Shaping a minibinder for a tail assembly chaperone

The starting design is a 94-residue helical minibinder, modelled against a tail assembly chaperone from Actinomycetaceae, possibly just one domain of it. Its first helix lies along a largely hydrophobic surface, its second adds contacts alongside, and its third makes a salt bridge. Every structure and effect on binding described here comes from a prediction model, not from the lab.

Target sequence: MTTPNQNTTVLTLATIRKDAPKPAEERTFIFRIAQGKEITFGDALRWTGERALRAKPLIDALTGDGVELGVNQAMKYWLSEEDYAELAAADMSAIDRLTLFKQVVSWATAGLSVGE

Starting binder: GEEEEEEEEREEAIQLLQFMDAVADFFKIILFVFSRNTEDPEVIEEIAERLEKALDKMEKKVDEIPGEDVEEYKEEVYKAIRNLRRRIRRLRRR

The two are predicted to dock like this:
């Protein structure tokens, strides 16, 4: 039987949650594919530098020969794995997907427009 | 008819130009995040080089679109590219 002592620190998940700084409220963009099927885009302006580094290949993909492929890769990066699977399975045309991309990006950059 | 084909080609060009404008906005996000979060000059230079090459490619694609009926859309993309190049220069100076 292991008993805590002066050289042992025990930390619980409840303590982490209670003592952690609460995250600032993050704005989101919700797209309703169908009844009961929603996907959520997080606020890209709040991405970390590490996450943005993982987005480097998107720069090439979005300017490549396959516009649809580049958009799909950007969506896959932006969305959770579960939400991207819902989007990929959706009955949506290439134009629908481009339109969604335009709207999500426009929404994401709205905060930048104020500071320009 | 021929008029329908011309209108479809114009609409396709407008869609492509608006997509490029959205891509430029996405690049603004990338630059914003990097400007906030990294000071490593090798990372900054790699990102700057990637973006410059992408903007050169985008500009070439815009150049190839016939401009008569879509000039205002082309100009918006050119403006976005110029803005991004300015932002990239600021990032490199850090």
């Amino acid at each position: 039987m292991t008993t805590p002592n002066q050289n042992t620190t025990v930390l619980t998940l409840a303590t982490i949650r209670k003592d952690a700084p609460k995250p600032a409220e993050e704005r989101t963009f919700i797209f309703r594919i169908a009844q009961g099927k929603e996907i959520t885009f997080g606020d890209a302006l709040r991405w970390t530098g590490e996450r943005a580094l993982r987005a480097k290949p998107l720069i090439d993909a979005l300017t490549g020969d396959g516009v649809e492929l580049g958009v799909n890769q950007a969506m896959k990066y932006w969305l959770s794995e579960e939400d991207y699977a819902e989007l990929a399975a959706a009955d949506m045309s290439a134009i629908d997907r481009l339109t969604l991309f335009k709207q999500v990006v426009s929404w994401a950059t709205a905060g930048l427009s104020v500071g320009e | 008819g021929e008029e329908e084909e011309e209108e479809e080609e114009r609409e396709e060009a407008i869609q492509l130009l608006q997509f490029m404008d959205a891509v430029a906005d996405f690049f603004k996000i990338i630059l914003f995040v990097f400007s906030r979060n990294t000071e490593d000059p090798e990372v900054i230079e790699e990102i700057a080089e990637r973006l410059e090459k992408a903007l050169d490619k985008m500009e070439k694609k815009v150049d190839e679109i016939p401009g008569e009926d879509v000039e205002e859309y082309k100009e918006e993309v050119y403006k976005a590219i110029r803005n991004l190049r300015r932002r990239i220069r600021r990032l490199r100076r850090r």

Each design modifies the current lead, meaning the best binder so far, and is compared with it. Swaps are always in the binder.

The predicted effect of Arg36 to Lys on binding is neutral. Both residues, late in the first helix, hydrogen-bond to the backbone of target Leu45, so either long, positive side chain seems to serve.

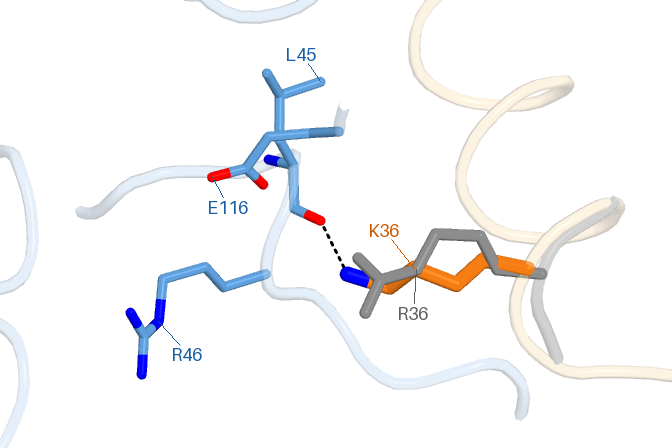
Arg36 to Lys near target Leu45, Arg46 and Glu116, with the old side chain gray, the new one orange and target residues blue. Each close-up shows one of several predicted models, with close polar atoms joined by dashes; the description keeps to bonds found in a majority of the models.

Ala22 to Tyr is predicted to be highly unfavorable for binding. In the first helix, alanine fits against target Phe101 and Lys102, whereas tyrosine keeps only Lys102. The helix probably sits too close here to admit a ring.

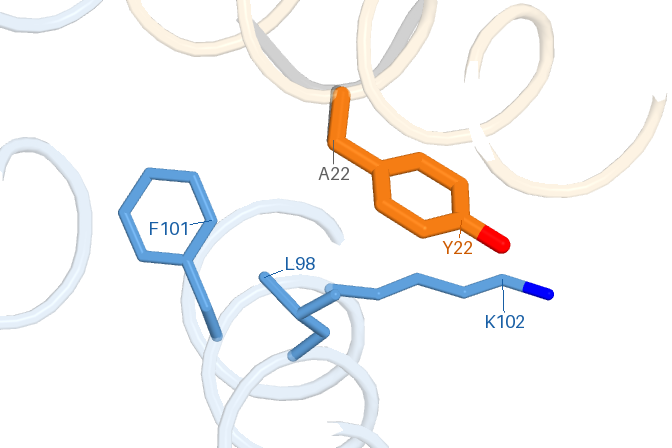
Ala22 to Tyr beside target Leu98, Phe101 and Lys102.

For modelled binding, the combination of Asp21 to Gln, Ala24 to Val, Asp25 to Glu and Glu52 to Asp is neutral. Asp25 rests on target Thr109, while glutamate only grazes it and Val105. The other positions make no lasting target contact before or after.

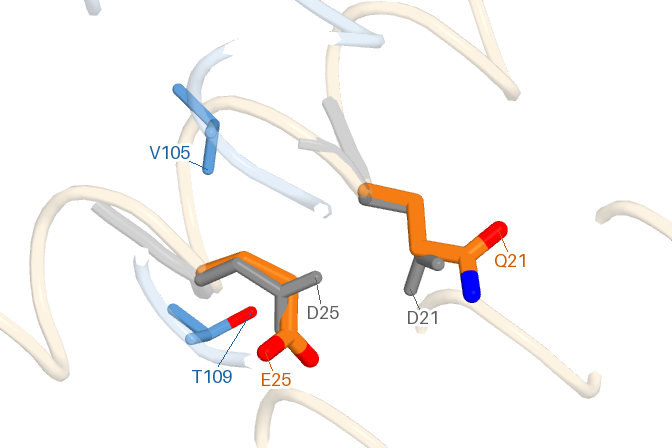
Asp25 to Glu and Asp21 to Gln, with target Val105 and Thr109.

Computed affinity following Leu16 to Val turns out essentially unchanged. This first-helix leucine only brushes target Val67, so the shorter valine gives up little by losing touch.

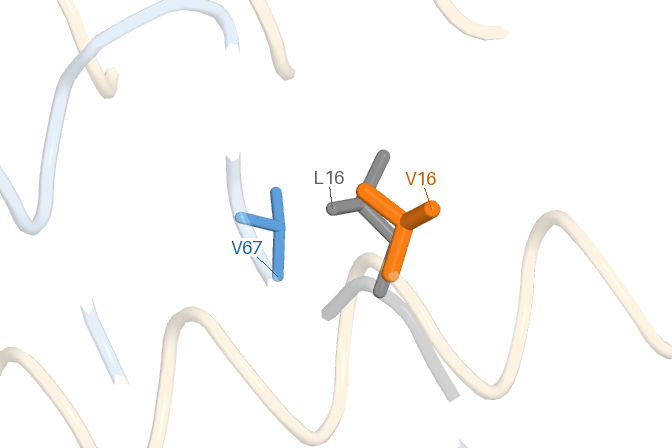
Leu16 to Val near target Val67.

The effect of Arg87 to Lys is also predicted to be neutral. The third helix loses its salt bridge to target Glu116, which suggests that this pairing contributes little.

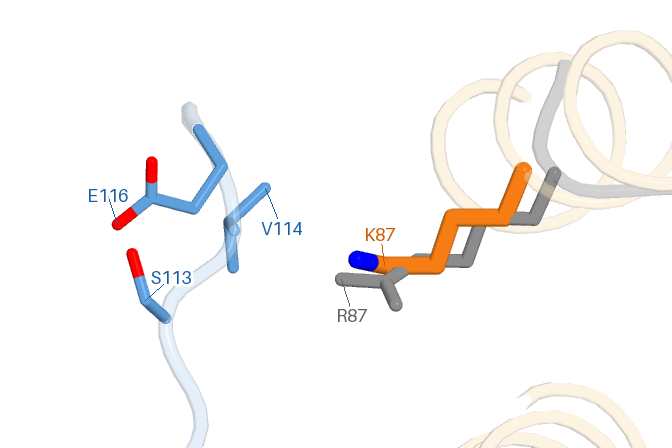
Arg87 to Lys near target Ser113, Val114 and Glu116.

Val43 to Ile is neutral for predicted binding. From the second helix, both side chains just skim target Leu53, so the extra carbon adds no real packing.

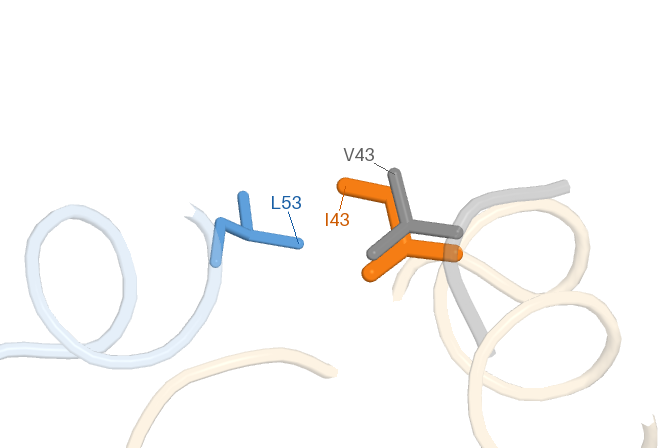
Val43 to Ile beside target Leu53.

For binding, a design with Glu46 to Asp, Ile47 to Gln, Leu51 to Pro and Lys57 to Asp is predicted to be severely detrimental. Positions 46 and 47 still engage target Lys56, but position 51 leaves target Ile59, and position 57 loses its faint touch on target Thr63. Binder Phe19, Arg50 and Lys61 also shed contacts. Proline may distort the second helix, though this design cannot separate the swaps.

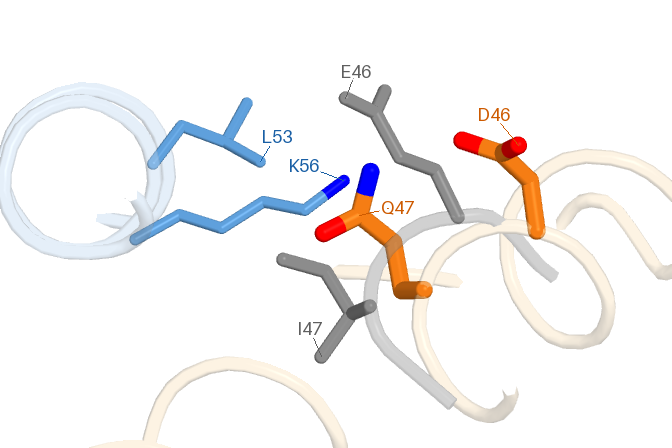
Ile47 to Gln and Glu46 to Asp, with target Leu53 and Lys56.

Predicted affinity after Phe32 to Trp is about the same. Both rings reach from the first helix to target Leu45 and Leu112, so there appears to be spare room but no reward for filling it.

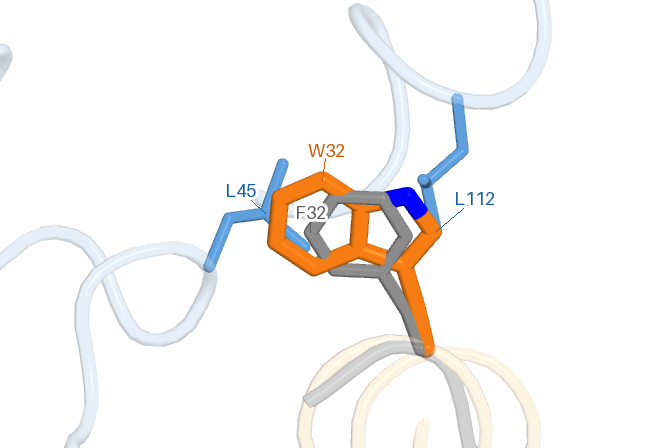
Phe32 to Trp against target Leu45 and Leu112.

The joint effect of Phe19 to Val, Val23 to Ile, Phe26 to Leu and Lys28 to Glu on computed binding is neutral. Phe19 covers target Val67, Val71, Leu98 and Phe101; valine keeps only Leu98 and adds Lys102. Phe26 nestles among target Trp47, Leu58, Leu62, Trp78 and Val105; leucine loses Trp47 and Leu58. However, Leu26 and Ile23 both pick up target Phe101, so hydrophobic repacking may compensate. Glu28 gives up only a glancing contact with target Leu112.

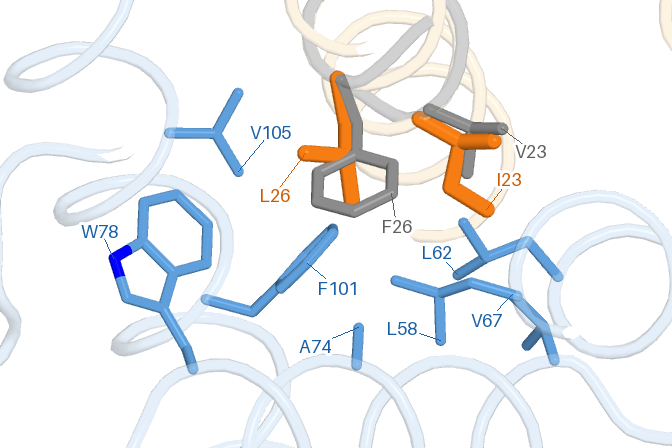
Phe26 to Leu and Val23 to Ile among target Leu58, Leu62, Trp78, Phe101 and Val105.

Phe26 to Trp is unfavorable for predicted binding. Tryptophan retains all of phenylalanine's partners and adds target Phe101, so the contacts alone don't explain the drop. The larger ring may strain the fit.

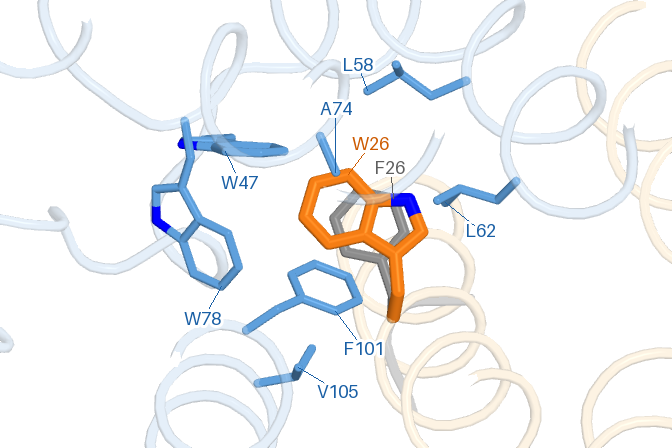
Phe26 to Trp among target Trp47, Leu58, Leu62, Trp78, Phe101 and Val105.

For modelled binding, Phe19 to Arg is detrimental. Arginine keeps target Val67 and Leu98 and reaches Glu68, but lets go of Val71 and Phe101. Binder Lys61 also loses its hydrogen bonds to the target backbone. Since valine was tolerated alongside other swaps, the likely problem is a charge on this oily patch.

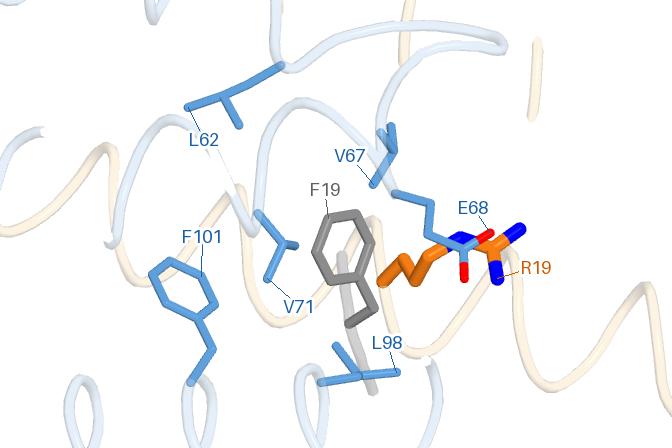
Phe19 to Arg near target Val67, Glu68, Val71, Leu98 and Phe101.

Affinity following Leu16 to Phe, Phe26 to Tyr, Phe32 to Met and Leu51 to His is predicted to be lower. Tyr26 trades target Trp47 and Leu58 for Ala74 and Phe101, and Met32 loses target Leu45. Phe16 makes no lasting contact, while His51 stays on target Ile59. Polar groups at 26 and 51 may suit their hydrophobic partners poorly, but neither is tested alone.

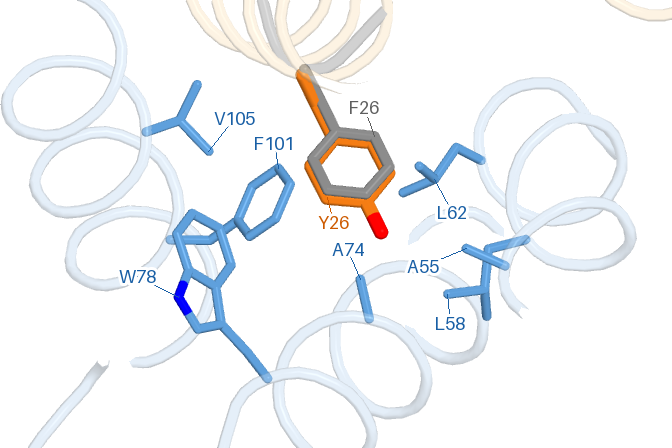
Phe26 to Tyr among target Leu58, Leu62, Ala74, Trp78, Phe101 and Val105.

The combined effect of Ile30 to Val, Arg50 to Leu, Lys57 to Arg and Lys61 to Asn is a reduction in predicted binding. Val30 loses light contacts with target Trp47 and Ala55. Leu50 keeps packing but forfeits the salt bridge to target Asp60, and Asn61 lacks lysine's hydrogen bonds to the backbone of target Thr63 and Gly64. Arg57 forms its own bonds to Asp60 and Thr63, apparently not enough to compensate.

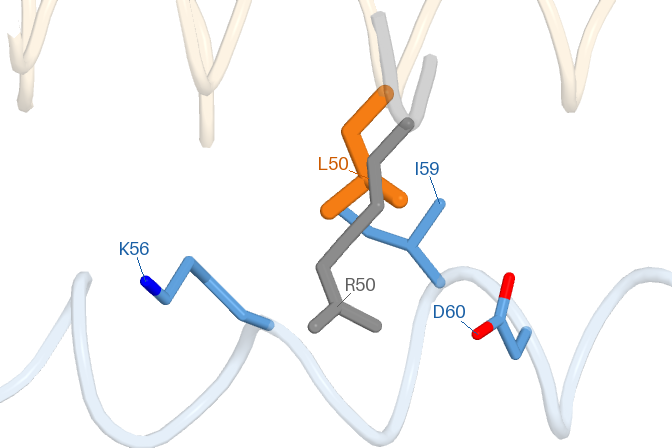
Arg50 to Leu beside target Lys56, Ile59 and Asp60.

On its own, Leu51 to Pro is unfavorable for computed binding. Both residues touch target Ile59, but proline cannot donate a backbone hydrogen bond and probably disturbs the second helix. The drop is smaller than in the earlier proline design, hinting that its other swaps mattered too.

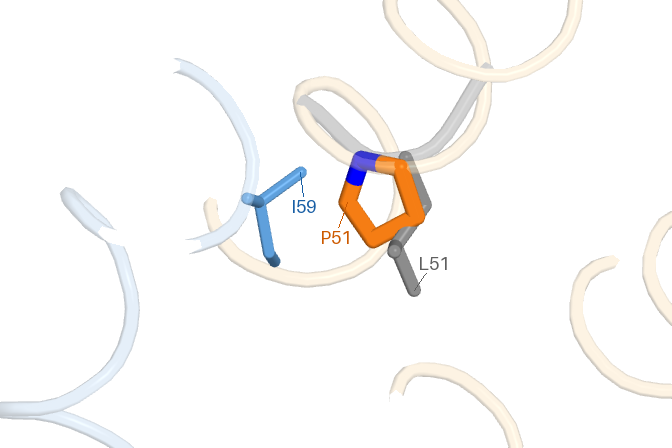
Leu51 to Pro beside target Ile59.

For predicted binding, Phe34 to Val is beneficial. Phenylalanine, late in the first helix, lies against target Ala52 and Leu53. Valine keeps only Leu53, but binder Val43 and Ile47 now pack there too, and binder Arg50 no longer crowds the like-charged target Lys56. Removing the ring may let the second helix settle. This design becomes the current lead.

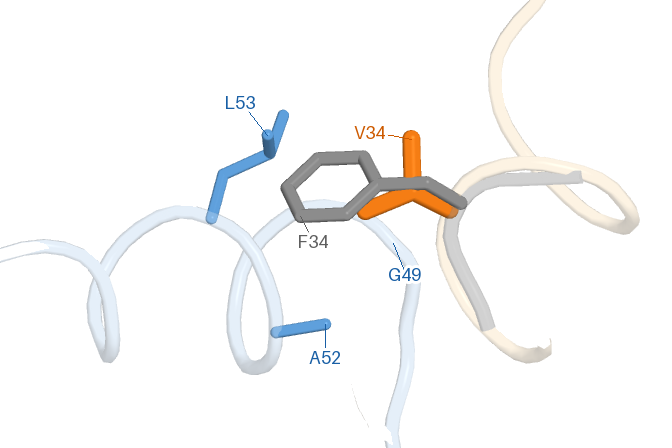
Phe34 to Val near target Gly49, Ala52 and Leu53.

Computed affinity following Phe27 to Tyr, Val34 to Asp, Leu51 to Met and Lys61 to Gly turns out far lower. The model cannot place this binder reliably, so its new contacts are unknown. In the lead, these positions meet target Leu53, Ile59, Thr63 and Gly64. Putting a charge beside Leu53 and removing lysine's hydrogen bonds are plausible causes, neither isolated.

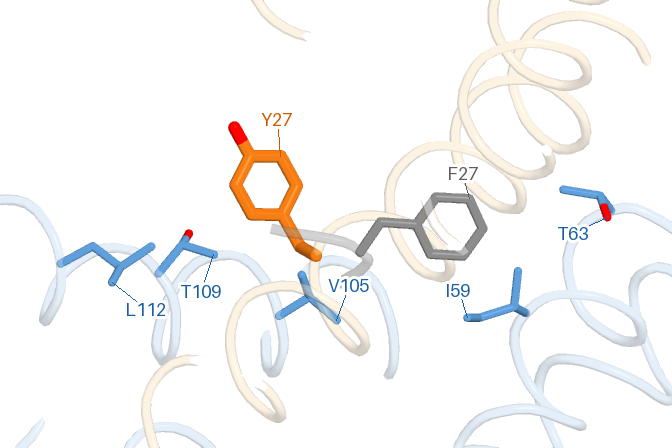
Phe27 to Tyr, overlaid on the earlier design's pose, with target Ile59, Thr63, Val105, Thr109 and Leu112.

The effect of Ile30 to Leu, Thr38 to Ile, Glu46 to Asp and Tyr78 to Phe on modelled binding is an improvement. Ile30 rests on target Ile59, while leucine also reaches Trp47 and Ala52. In the loop after the first helix, Ile38 turns a light touch on target Gly49 and Leu53 into real packing, although binder Val34 and Ile47 leave Leu53. Asp46 preserves the salt bridge to target Lys56, and binder position 78 stays off the interface. Fuller hydrophobic coverage is a likely explanation, but the credit belongs to the set, which carries forward as the current lead.

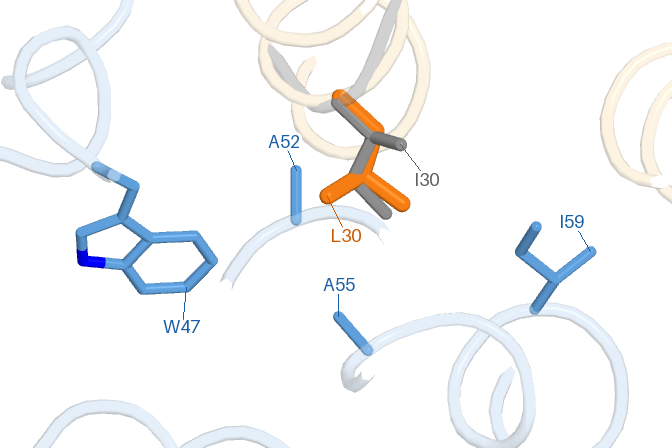
Ile30 to Leu among target Trp47, Ala52, Ala55 and Ile59.

Phe32 to His is neutral for predicted binding. Histidine keeps the contacts with target Leu45 and Leu112, suggesting that a more polar ring is acceptable here. The lead stands.

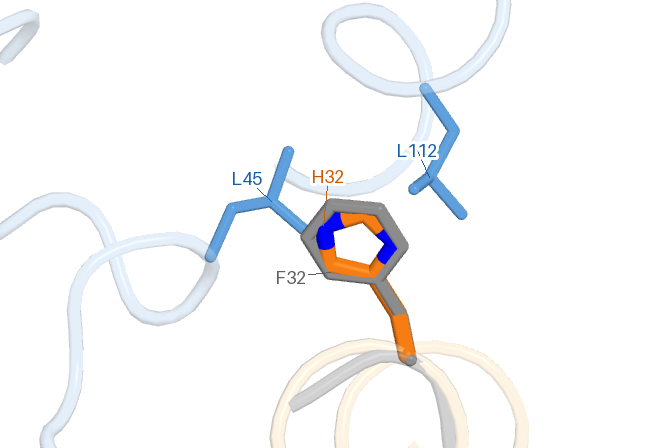
Phe32 to His against target Leu45 and Leu112.

The best design overall carries Ile30 to Leu, Phe34 to Val, Thr38 to Ile, Glu46 to Asp and Tyr78 to Phe. It is predicted to bind far better than the start, with a confidently modelled interface.

Final binder: GEEEEEEEEREEAIQLLQFMDAVADFFKILLFVVSRNIEDPEVIEDIAERLEKALDKMEKKVDEIPGEDVEEYKEEVFKAIRNLRRRIRRLRRR

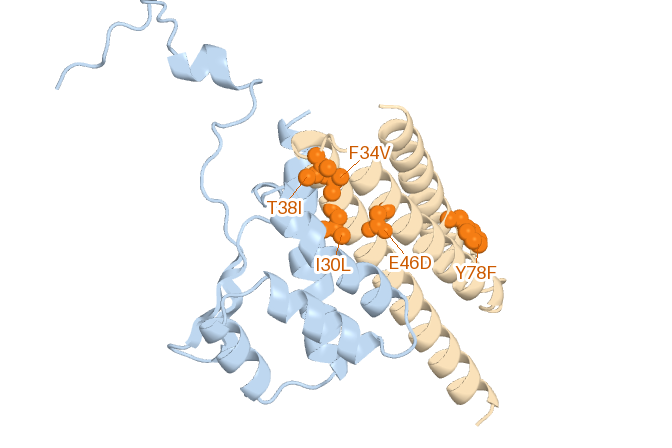
The final complex, with the target pale blue, the binder pale orange and side chains that differ from the start as orange spheres.

For this target, the predictions favor a hydrophobic first helix with carefully sized side chains. Binder position 19 suits a nonpolar residue against target Val67, Val71, Leu98 and Phe101. Position 22 suits a small alanine, and position 26 suits phenylalanine, or possibly leucine, against target Leu62 and Trp78. Around target Ala52 and Leu53, the favored arrangement is a compact valine at binder position 34, with Leu30 and Ile38 supported as part of a set. Position 32 accepts several rings.

Along the second helix, the predictions favor keeping binder Leu51 on target Ile59. The best design also retains an acid at 46 for target Lys56, Arg50 for target Asp60 and Lys61 for the target backbone, though none was tested alone. The things to avoid are arginine at 19, a bulky residue at 22, tryptophan at 26 and proline at 51.